# A minibinder against cytochrome c, edit by edit

The surface this binder covers on cytochrome c from Pseudomonadota is made of short helical stretches and the loops beside them, with nonpolar side chains lying among polar groups and exposed backbone. Nothing here is measured in a lab: the structures and the outcomes are all computed predictions.

Target sequence: MRQRPTRPLRQLGAVWPWALLLCAAAQAQNANPQQGEQIANNGLPPSVASCASCHGSKGQGMAAFPPLAGQGASYLRSQLDAFADGARGNPIMAPIAKGLTPQQRADVATYFASLPSGIAASPGQADAKDKGAWLVERGRMQDGIPACSSCHGPGGAGVGAHFPAIAKLSASYMQEQIDAWKKGSRPPGPLGLMEGIAKKLSSDDVNAIAQYYAGASGAAKP

Starting binder sequence: DFVFKLIEYVFVEVGEKSSLGYMQRQISKYVLRYLDEIEDEKEKKKKANKTIKYIKSLIKNKRDQATKDSIKSMKILIKRIKKLIQ

This is the structural model for those sequences.
Amino acid sequence: MRQRPTRPLRQLGAVWPWALLLCAAAQAQNANPQQGEQIANNGLPPSVASCASCHGSKGQGMAAFPPLAGQGASYLRSQLDAFADGARGNPIMAPIAKGLTPQQRADVATYFASLPSGIAASPGQADAKDKGAWLVERGRMQDGIPACSSCHGPGGAGVGAHFPAIAKLSASYMQEQIDAWKKGSRPPGPLGLMEGIAKKLSSDDVNAIAQYYAGASGAAKP
Amino acid sequence: DFVFKLIEYVFVEVGEKSSLGYMQRQISKYVLRYLDEIEDEKEKKKKANKTIKYIKSLIKNKRDQATKDSIKSMKILIKRIKKLIQ
Repeated sequence: MRQRPTRPLRQLGAVWPWALLLCAAAQAQNANPQQGEQIANNGLPPSVASCASCHGSKGQGMAAFPPLAGQGASYLRSQLDAFADGARGNPIMAPIAKGLTPQQRADVATYFASLPSGIAASPGQADAKDKGAWLVERGRMQDGIPACSSCHGPGGAGVGAHFPAIAKLSASYMQEQIDAWKKGSRPPGPLGLMEGIAKKLSSDDVNAIAQYYAGASGAAKP
Repeated sequence: DFVFKLIEYVFVEVGEKSSLGYMQRQISKYVLRYLDEIEDEKEKKKKANKTIKYIKSLIKNKRDQATKDSIKSMKILIKRIKKLIQ
């Protein structure tokens, strides 16, 4: 009896599942800033408080809670990941970061990165009579400390996705982060660069840097 | 060595081009000032040659991670270090 030459229909089935897998993989890799905004404003009740309740409705920061607006997405994501895995300790941010999935950390990071920082990227001038101006604009060569602006940009406004803005950080927050690097309770950062700098900075150096940036904002009223 | 880590991060690891030229210029100035301020000429030359060797190793071993512009900038920095110790 003649067997009909059955061309395998398997080619159509294999192509169809292949196309679906490619589409799903592409969507899973992309950060979604609209999802990030929803989480930032509403949290994930009941366990994750809104980001805005501490970091401000525009990510501008409040008191001890640093600004997030305009920070690099990769920097923010890496900090959330470090809080979540315990490499960076903090009794408030660690449980919040653990309550977010890796995708949700990327989503909120991308959202905050899209917001305006409010920091002018204006070059400053070194001043040998002002320790903060000197450290920020020239560094301290005898200790191998580069100018802060060489990496963190003019006005401390940040540079790209990896070099965070520092101009709006409070003196107390800056000091806390420098101490955390010195004690090993914050990851060293890329290639250990900030840990290496932190070990060379005194508390007086940090206060001078913070005062320099605060003066550059020019917001003081009589 | 902190200086070597700084060179690697700025010229190799950072991928964004719009701000990269500013940082590379500032870090190049920092490296040259750091070397120039070494008072012992023998130690200055030794450190400068180590720095050149390190930058050459980045160009050779991490070329696929660096942009064309970053590689050009690293070659320019090598030339400037050589002039510093002539």

Each trial edits the incumbent, the best design so far, and is compared with it. The first incumbent is the starting binder, which cannot be placed on the target with confidence.

1. S19N puts an amide in place of a hydroxyl in the binder's second helix, where Ser19 has no contacts we can trust. The ranking hardly moves. The variant's placement is just as uncertain, so there is no chemistry to interpret, and the starting design stays.

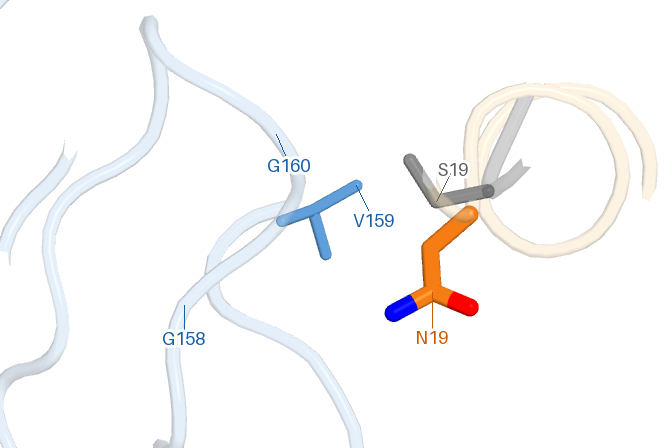
S19N near target Gly158, Val159 and Gly160, with the old side chain gray, the new one orange and target residues blue. Dashes in these pictures mark polar contacts in a single prediction; only those that persist from model to model count as bonds in the text.

2. E37H replaces a glutamate further along helix 2, again without assignable contacts. The edit is predicted to stabilize the complex and is carried forward. The binder now has a defined pose, with His37 lying against target Met141 and Gln142 and hydrogen bonding to the latter. A largely neutral ring probably suits the methionine better than a carboxylate does.

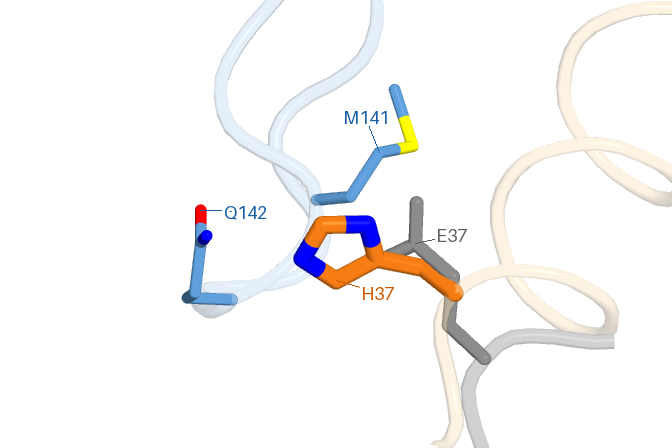
E37H with target Met141 and Gln142.

3. Y34E exchanges a helix 2 tyrosine, which rests on target Gly144, for an acid. The variant ranks worse and is dropped. Its pose becomes uncertain, suggesting that at this stage the ring helps seat the helix against the backbone that glycine leaves exposed.

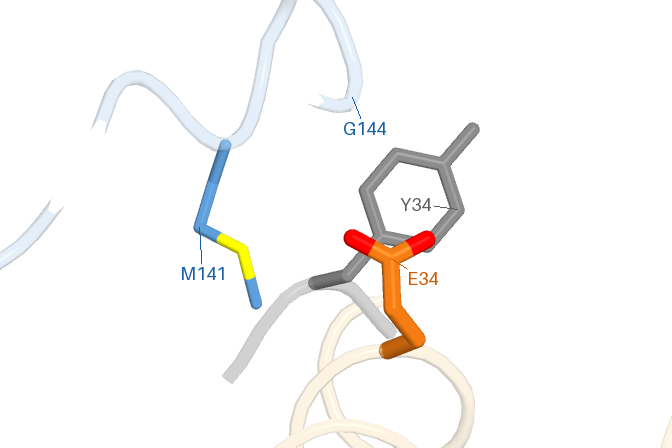
Y34E with target Met141 and Gly144.

4. Y9L, M23N and R33M come together. In helix 1, Tyr9 touches target Phe163, Pro190, Leu191 and Leu193; in helix 2, Met23 meets target Cys151, Val159 and Phe163, while Arg33 lies on target Met141, near the like charge of Arg138. Computed binding is about level, and the incumbent stays. Leu9 keeps all the tyrosine's partners except Leu191. Asn23 still touches Val159 and Phe163 and hydrogen bonds to the backbone of target Ser150 and Cys151. Met33 retains Met141 without the repulsion, and binder Val14 gains target His162. Gains and losses may cancel.

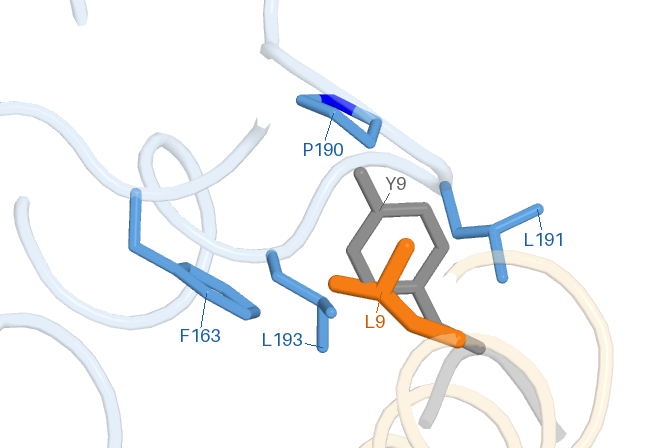
Y9L with target Phe163, Pro190, Leu191 and Leu193.

5. S19A removes the hydroxyl from binder Ser19, which has no consistent partner. The modelled interface is essentially no better or worse, so the edit is set aside. Ala19 reaches target Val159, but binder Val14 loses target Phe163, perhaps an even trade.

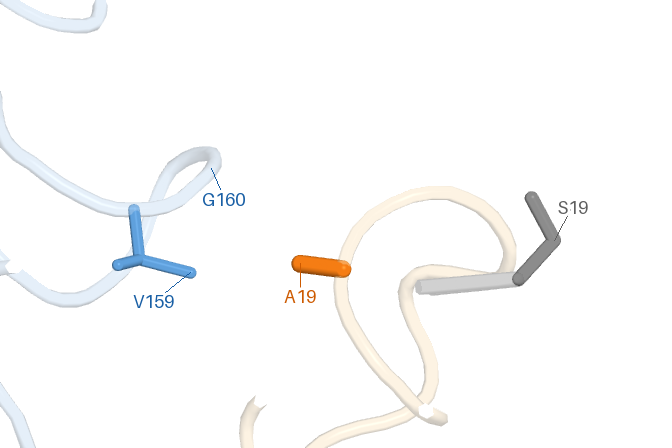
S19A with target Val159 and Gly160, the old binder superimposed on the new pose.

6. K5F changes a helix 1 lysine that only grazes target Leu191 and Leu193. Computed binding goes down sharply, and Lys5 stays. No reliable pose remains. A phenyl ring beside leucines looks reasonable, and the lysine's faint contacts do not explain the loss.

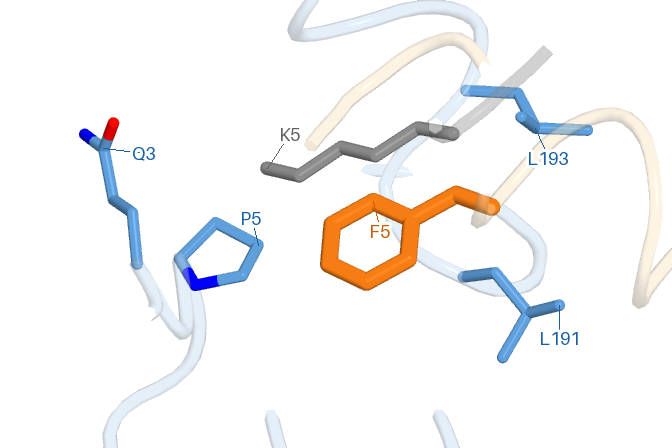
K5F with target Gln3, Pro5, Leu191 and Leu193.

7. E8Y replaces a helix 1 glutamate with no lasting hold on the target. The modelled interface improves greatly, making this the incumbent. Tyr8 lies against target Leu191, plausibly extending the nonpolar face of the helix over a side chain that a carboxylate would cover poorly.

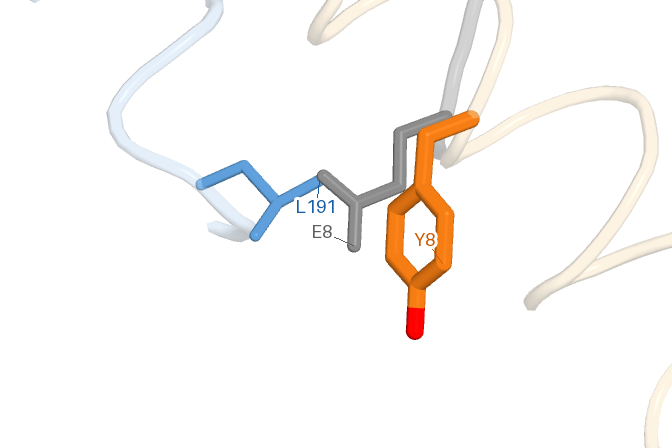
E8Y with target Leu191.

8. Y9V shortens the binder side chain that spans target Phe163, Pro190, Leu191 and Leu193. This is predicted to destabilize the complex severely and is discarded. The binder loses its defined placement. Since leucine is tolerated here in trial 4, albeit with other edits, the likely problem is valine's short reach or weaker helix preference, more than the missing ring.

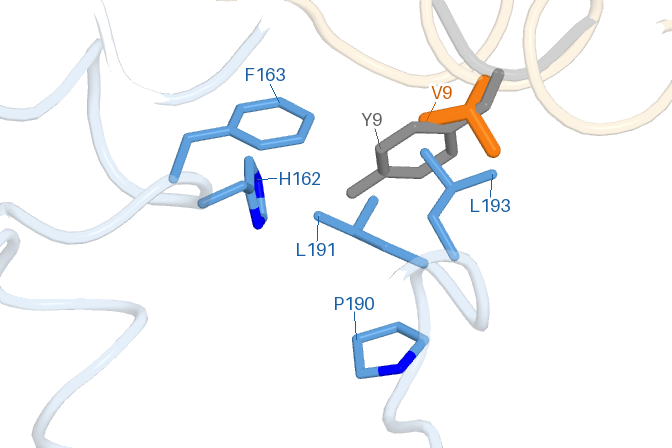
Y9V with target His162, Phe163, Pro190, Leu191 and Leu193.

9. F2Q, S18Q and M23W alter both helices. Phe2, early in helix 1, sits against target Pro146, Leu193 and Ile197; Ser18 in helix 2 has no regular partner; Met23 touches target Cys151, Val159 and Phe163. The combination ranks far worse and is not kept. Gln2 trades the nonpolar contacts for a hydrogen bond to target Lys200, Gln18 remains unengaged, and Trp23 loses Cys151. Binder Val14 and Arg33 also lose their packing against target Phe163 and Met141, respectively. Poorer nonpolar fit is a likely cause, though no single edit can be blamed.

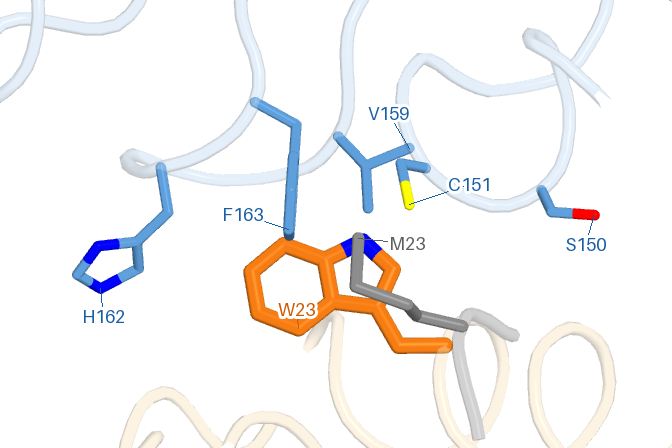
M23W with target Ser150, Cys151, Val159, His162 and Phe163.

10. F2R puts a long, charged side chain where binder Phe2 meets target Pro146, Leu193 and Ile197. Computed binding goes up, and Arg2 enters the incumbent. It hydrogen bonds to the backbone of target Asp143, Gly144 and Gly196 while leaning on Gly144 and Ile197. Elsewhere, binder Lys5 bonds to the backbone of target Leu191, and target His162 gains a hydrogen bond with binder Tyr9 and contact with Val14. Arginine's reach and hydrogen bond donors apparently make up for the lost ring.

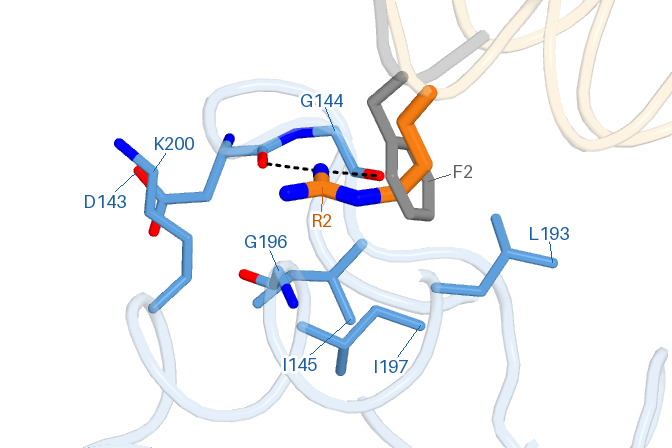
F2R with target Asp143, Gly144, Leu193, Gly196 and Ile197.

11. R2F, S19A and Y34E are applied together. Binder Arg2 holds the backbone bonds just described, Ser19 brushes target Val159 and Gly160, and Tyr34 rests on target Met141 and Gly144. The modelled interface improves, and all three edits are carried forward. Phe2 regains its nonpolar partners, while Ala19 only skims Val159 and Glu34 only skims Met141. Binder Leu6 now meets target Cys151 and Phe163, and binder Val10 also reaches Phe163, although the Lys5 and Tyr9 hydrogen bonds and the Tyr8 contact go. Helix 1 may be settling more closely around Phe163. Alone, in earlier designs, S19A is neutral and Y34E unfavorable, so context seems to matter.

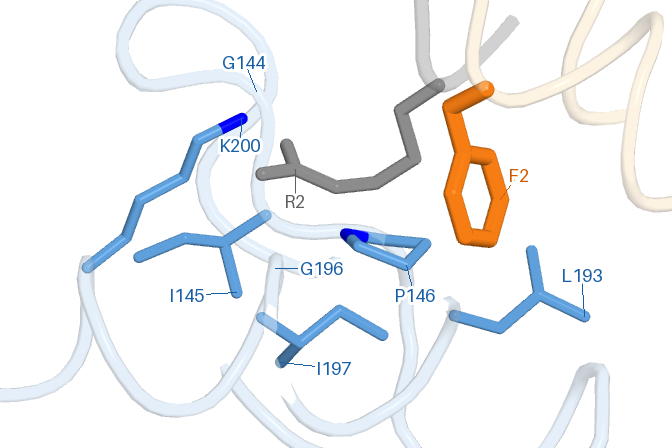
R2F with target Gly144, Pro146, Leu193, Gly196 and Ile197.

12. E16M edits the loop between the binder's first two helices. There Glu16 lies against target Gly160 and Ala161, hydrogen bonding to the Ala161 backbone and to His162. The variant ranks far worse and is rejected. It has no dependable pose, probably because methionine, though similar in length, cannot reproduce the carboxylate's hydrogen bonds.

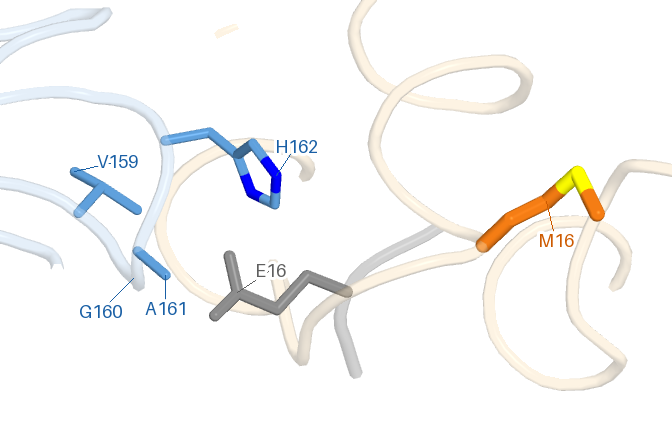
E16M with target Val159, Gly160, Ala161 and His162, the variant superimposed on the earlier design's pose.

13. E16D keeps the charge but shortens the same side chain, which grips target Gly160, Ala161 and His162. The modelled interface deteriorates markedly, so Glu16 remains. Asp16 retains Gly160 and the Ala161 backbone bond but loses the His162 bond and the packing against Ala161. Binder Tyr8 and Tyr9 gain target Leu191 and Ala19 gains target Val159, while Leu6 and Val10 lose their contacts from trial 11. Together with trial 12, this suggests that both the carboxylate and its reach matter.

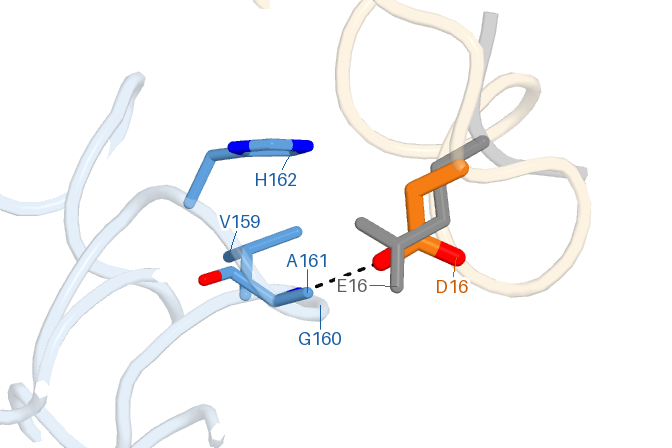
E16D with target Val159, Gly160, Ala161 and His162.

14. R33K swaps one positive side chain for another. Binder Arg33 hydrogen bonds to the backbone of target Glu137 and lies along Met141 and the similarly charged Arg138. Computed binding goes down steeply, and the arginine is retained. Lys33 keeps Met141 and bonds to the Arg138 backbone instead, but no longer packs against that residue; binder Tyr8 gains target Leu191. Lysine may pay for the repulsion with less compensation, a cost that the uncharged methionine of trial 4 would avoid.

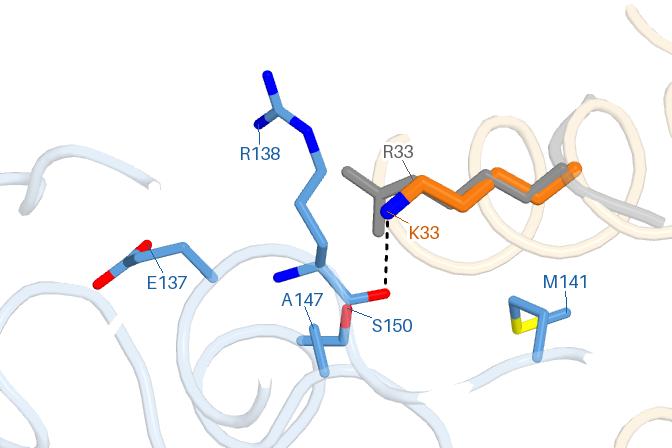
R33K with target Glu137, Arg138 and Met141.

15. E34W places a large ring where binder Glu34 just brushes target Met141. The edit is predicted to destabilize the complex strongly and is dropped. Trp34 makes no closer contact. Binder Tyr8 and Tyr9 gain target Leu191, and binder Tyr30 bonds to the backbone of target Gly144, but Leu6 and Val10 come away from the target's Cys151 and Phe163 patch. That same loss in trial 13 suggests a costly shift in seating.

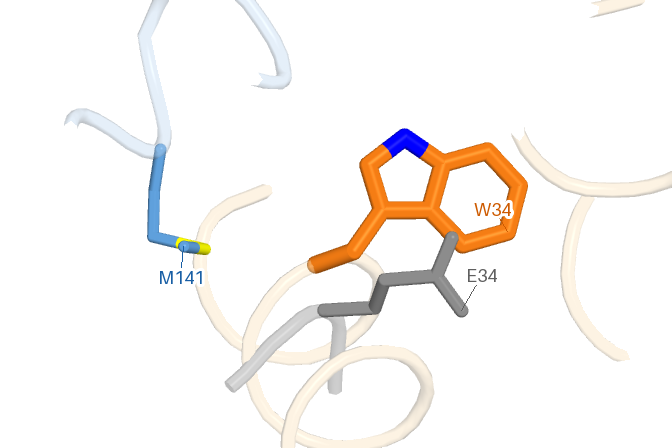
E34W with target Met141.

16. E16K, A19F and Q26N span the loop and helix 2. Binder Glu16 holds target Gly160 through His162, Ala19 grazes target Val159, and Gln26 touches and hydrogen bonds to target Ser150. This variant ranks far worse, leaving the incumbent in place. Its position on the target is unresolved. Given trials 12 and 13, losing Glu16 could be enough, but the edits are not separated here.

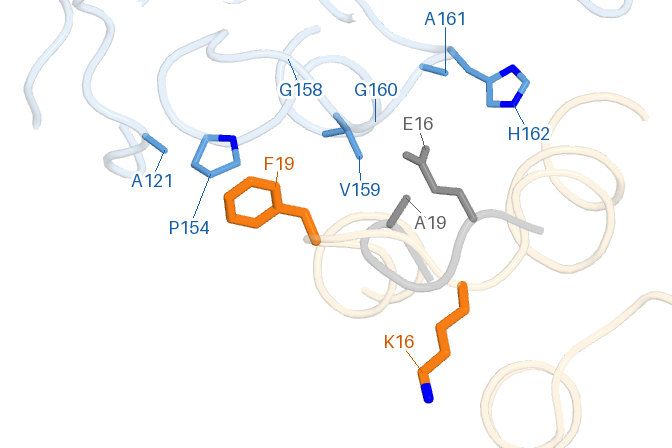
E16K and A19F with target Pro154, Val159, Gly160, Ala161 and His162.

17. K5L, Y22A and Q26L all introduce aliphatic side chains. Binder Lys5 touches target Leu191, and Gln26 bonds to target Ser150. Tyr22, in helix 2, covers target Gly153, Pro154 and Val159 and hydrogen bonds to the Ser149 backbone. The modelled interface deteriorates badly, and none of the edits is kept. No trustworthy pose survives. Removing the ring and the helix 2 hydrogen bonds is a plausible cause, though trial 6 shows that position 5 is also sensitive.

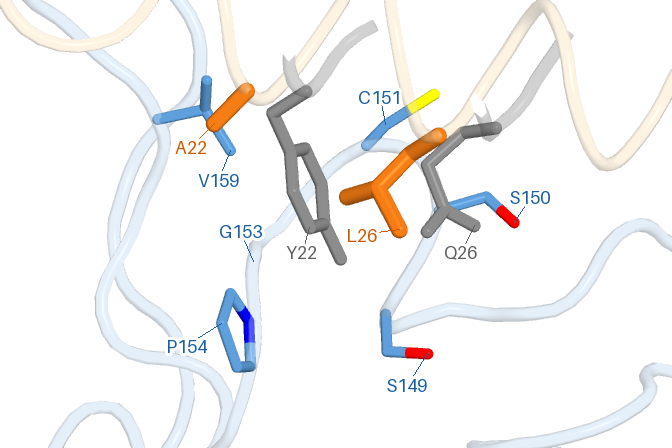
Y22A and Q26L with target Ser149, Ser150, Gly153, Pro154 and Val159, the variant superimposed on the earlier design's pose.

18. V14T, A19T and H37L are combined. Val14 in helix 1 touches target His162, Ala19 skims target Val159, and His37 rests on target Met141. Together they are predicted to stabilize the complex, and all are kept. Thr14 retains His162, Thr19 meets Val159 more fully, Leu37 covers Met141 and Gln142, and binder Tyr9 gains packing against His162. Snugger contact at both ends of helix 2 may explain the gain, which cannot be assigned to one edit.

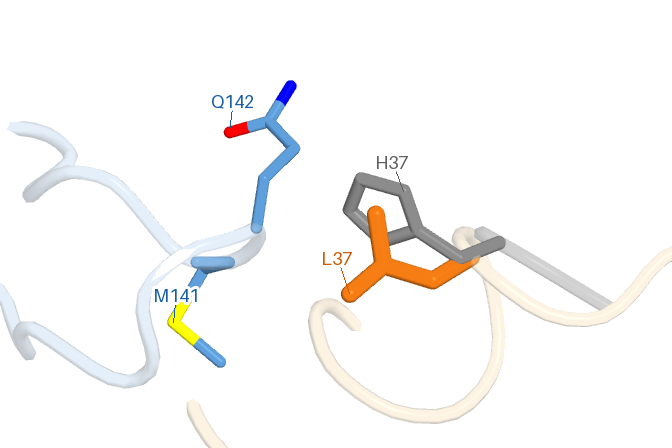
H37L with target Met141 and Gln142.

The design from trial 18 is the best overall. It ranks far better than the start, has a confidently predicted interface, and carries the net edits E8Y, V14T, S19T, Y34E and E37L.

Final binder sequence: DFVFKLIYYVFVETGEKSTLGYMQRQISKYVLRELDLIEDEKEKKKKANKTIKYIKSLIKNKRDQATKDSIKSMKILIKRIKKLIQ

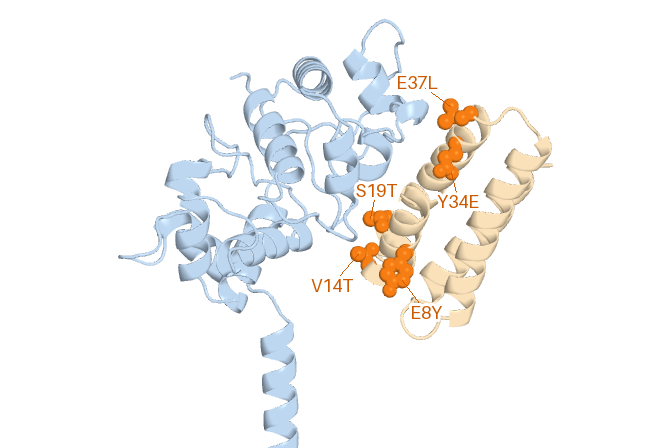
The final complex, with the target pale blue, the binder pale orange and side chains that differ from the start as orange spheres.

Against this target, the predictions favor a broad nonpolar face on binder helix 1. Phe2, Leu6, Tyr9 and Val10 together cover target Pro146, Cys151, Phe163, Pro190, Leu193 and Ile197, and a tyrosine at position 8 extends that face to Leu191. Position 9 appears to need a sizeable hydrophobic side chain, while position 2 also accepts an arginine that reaches target backbone. In the binder's loop, they favor glutamate at 16, with the length and hydrogen bond acceptors to engage the target around Ala161.

Along helix 2, the favored design sets Thr19, Tyr22 and Met23 around target Val159, with Tyr22 and Gln26 hydrogen bonding to target Ser149 and Ser150, respectively. Binder Tyr30, Arg33 and an uncharged residue at 37 surround target Met141. The predictions argue against shortening Glu16 or removing its carboxylate, and against phenylalanine at 5, valine at 9, lysine at 33 and tryptophan at 34. Glutamate at 34 is best judged with the rest of the sequence, and edits that loosen helix 1 from target Phe163 deserve caution even when they add contacts elsewhere.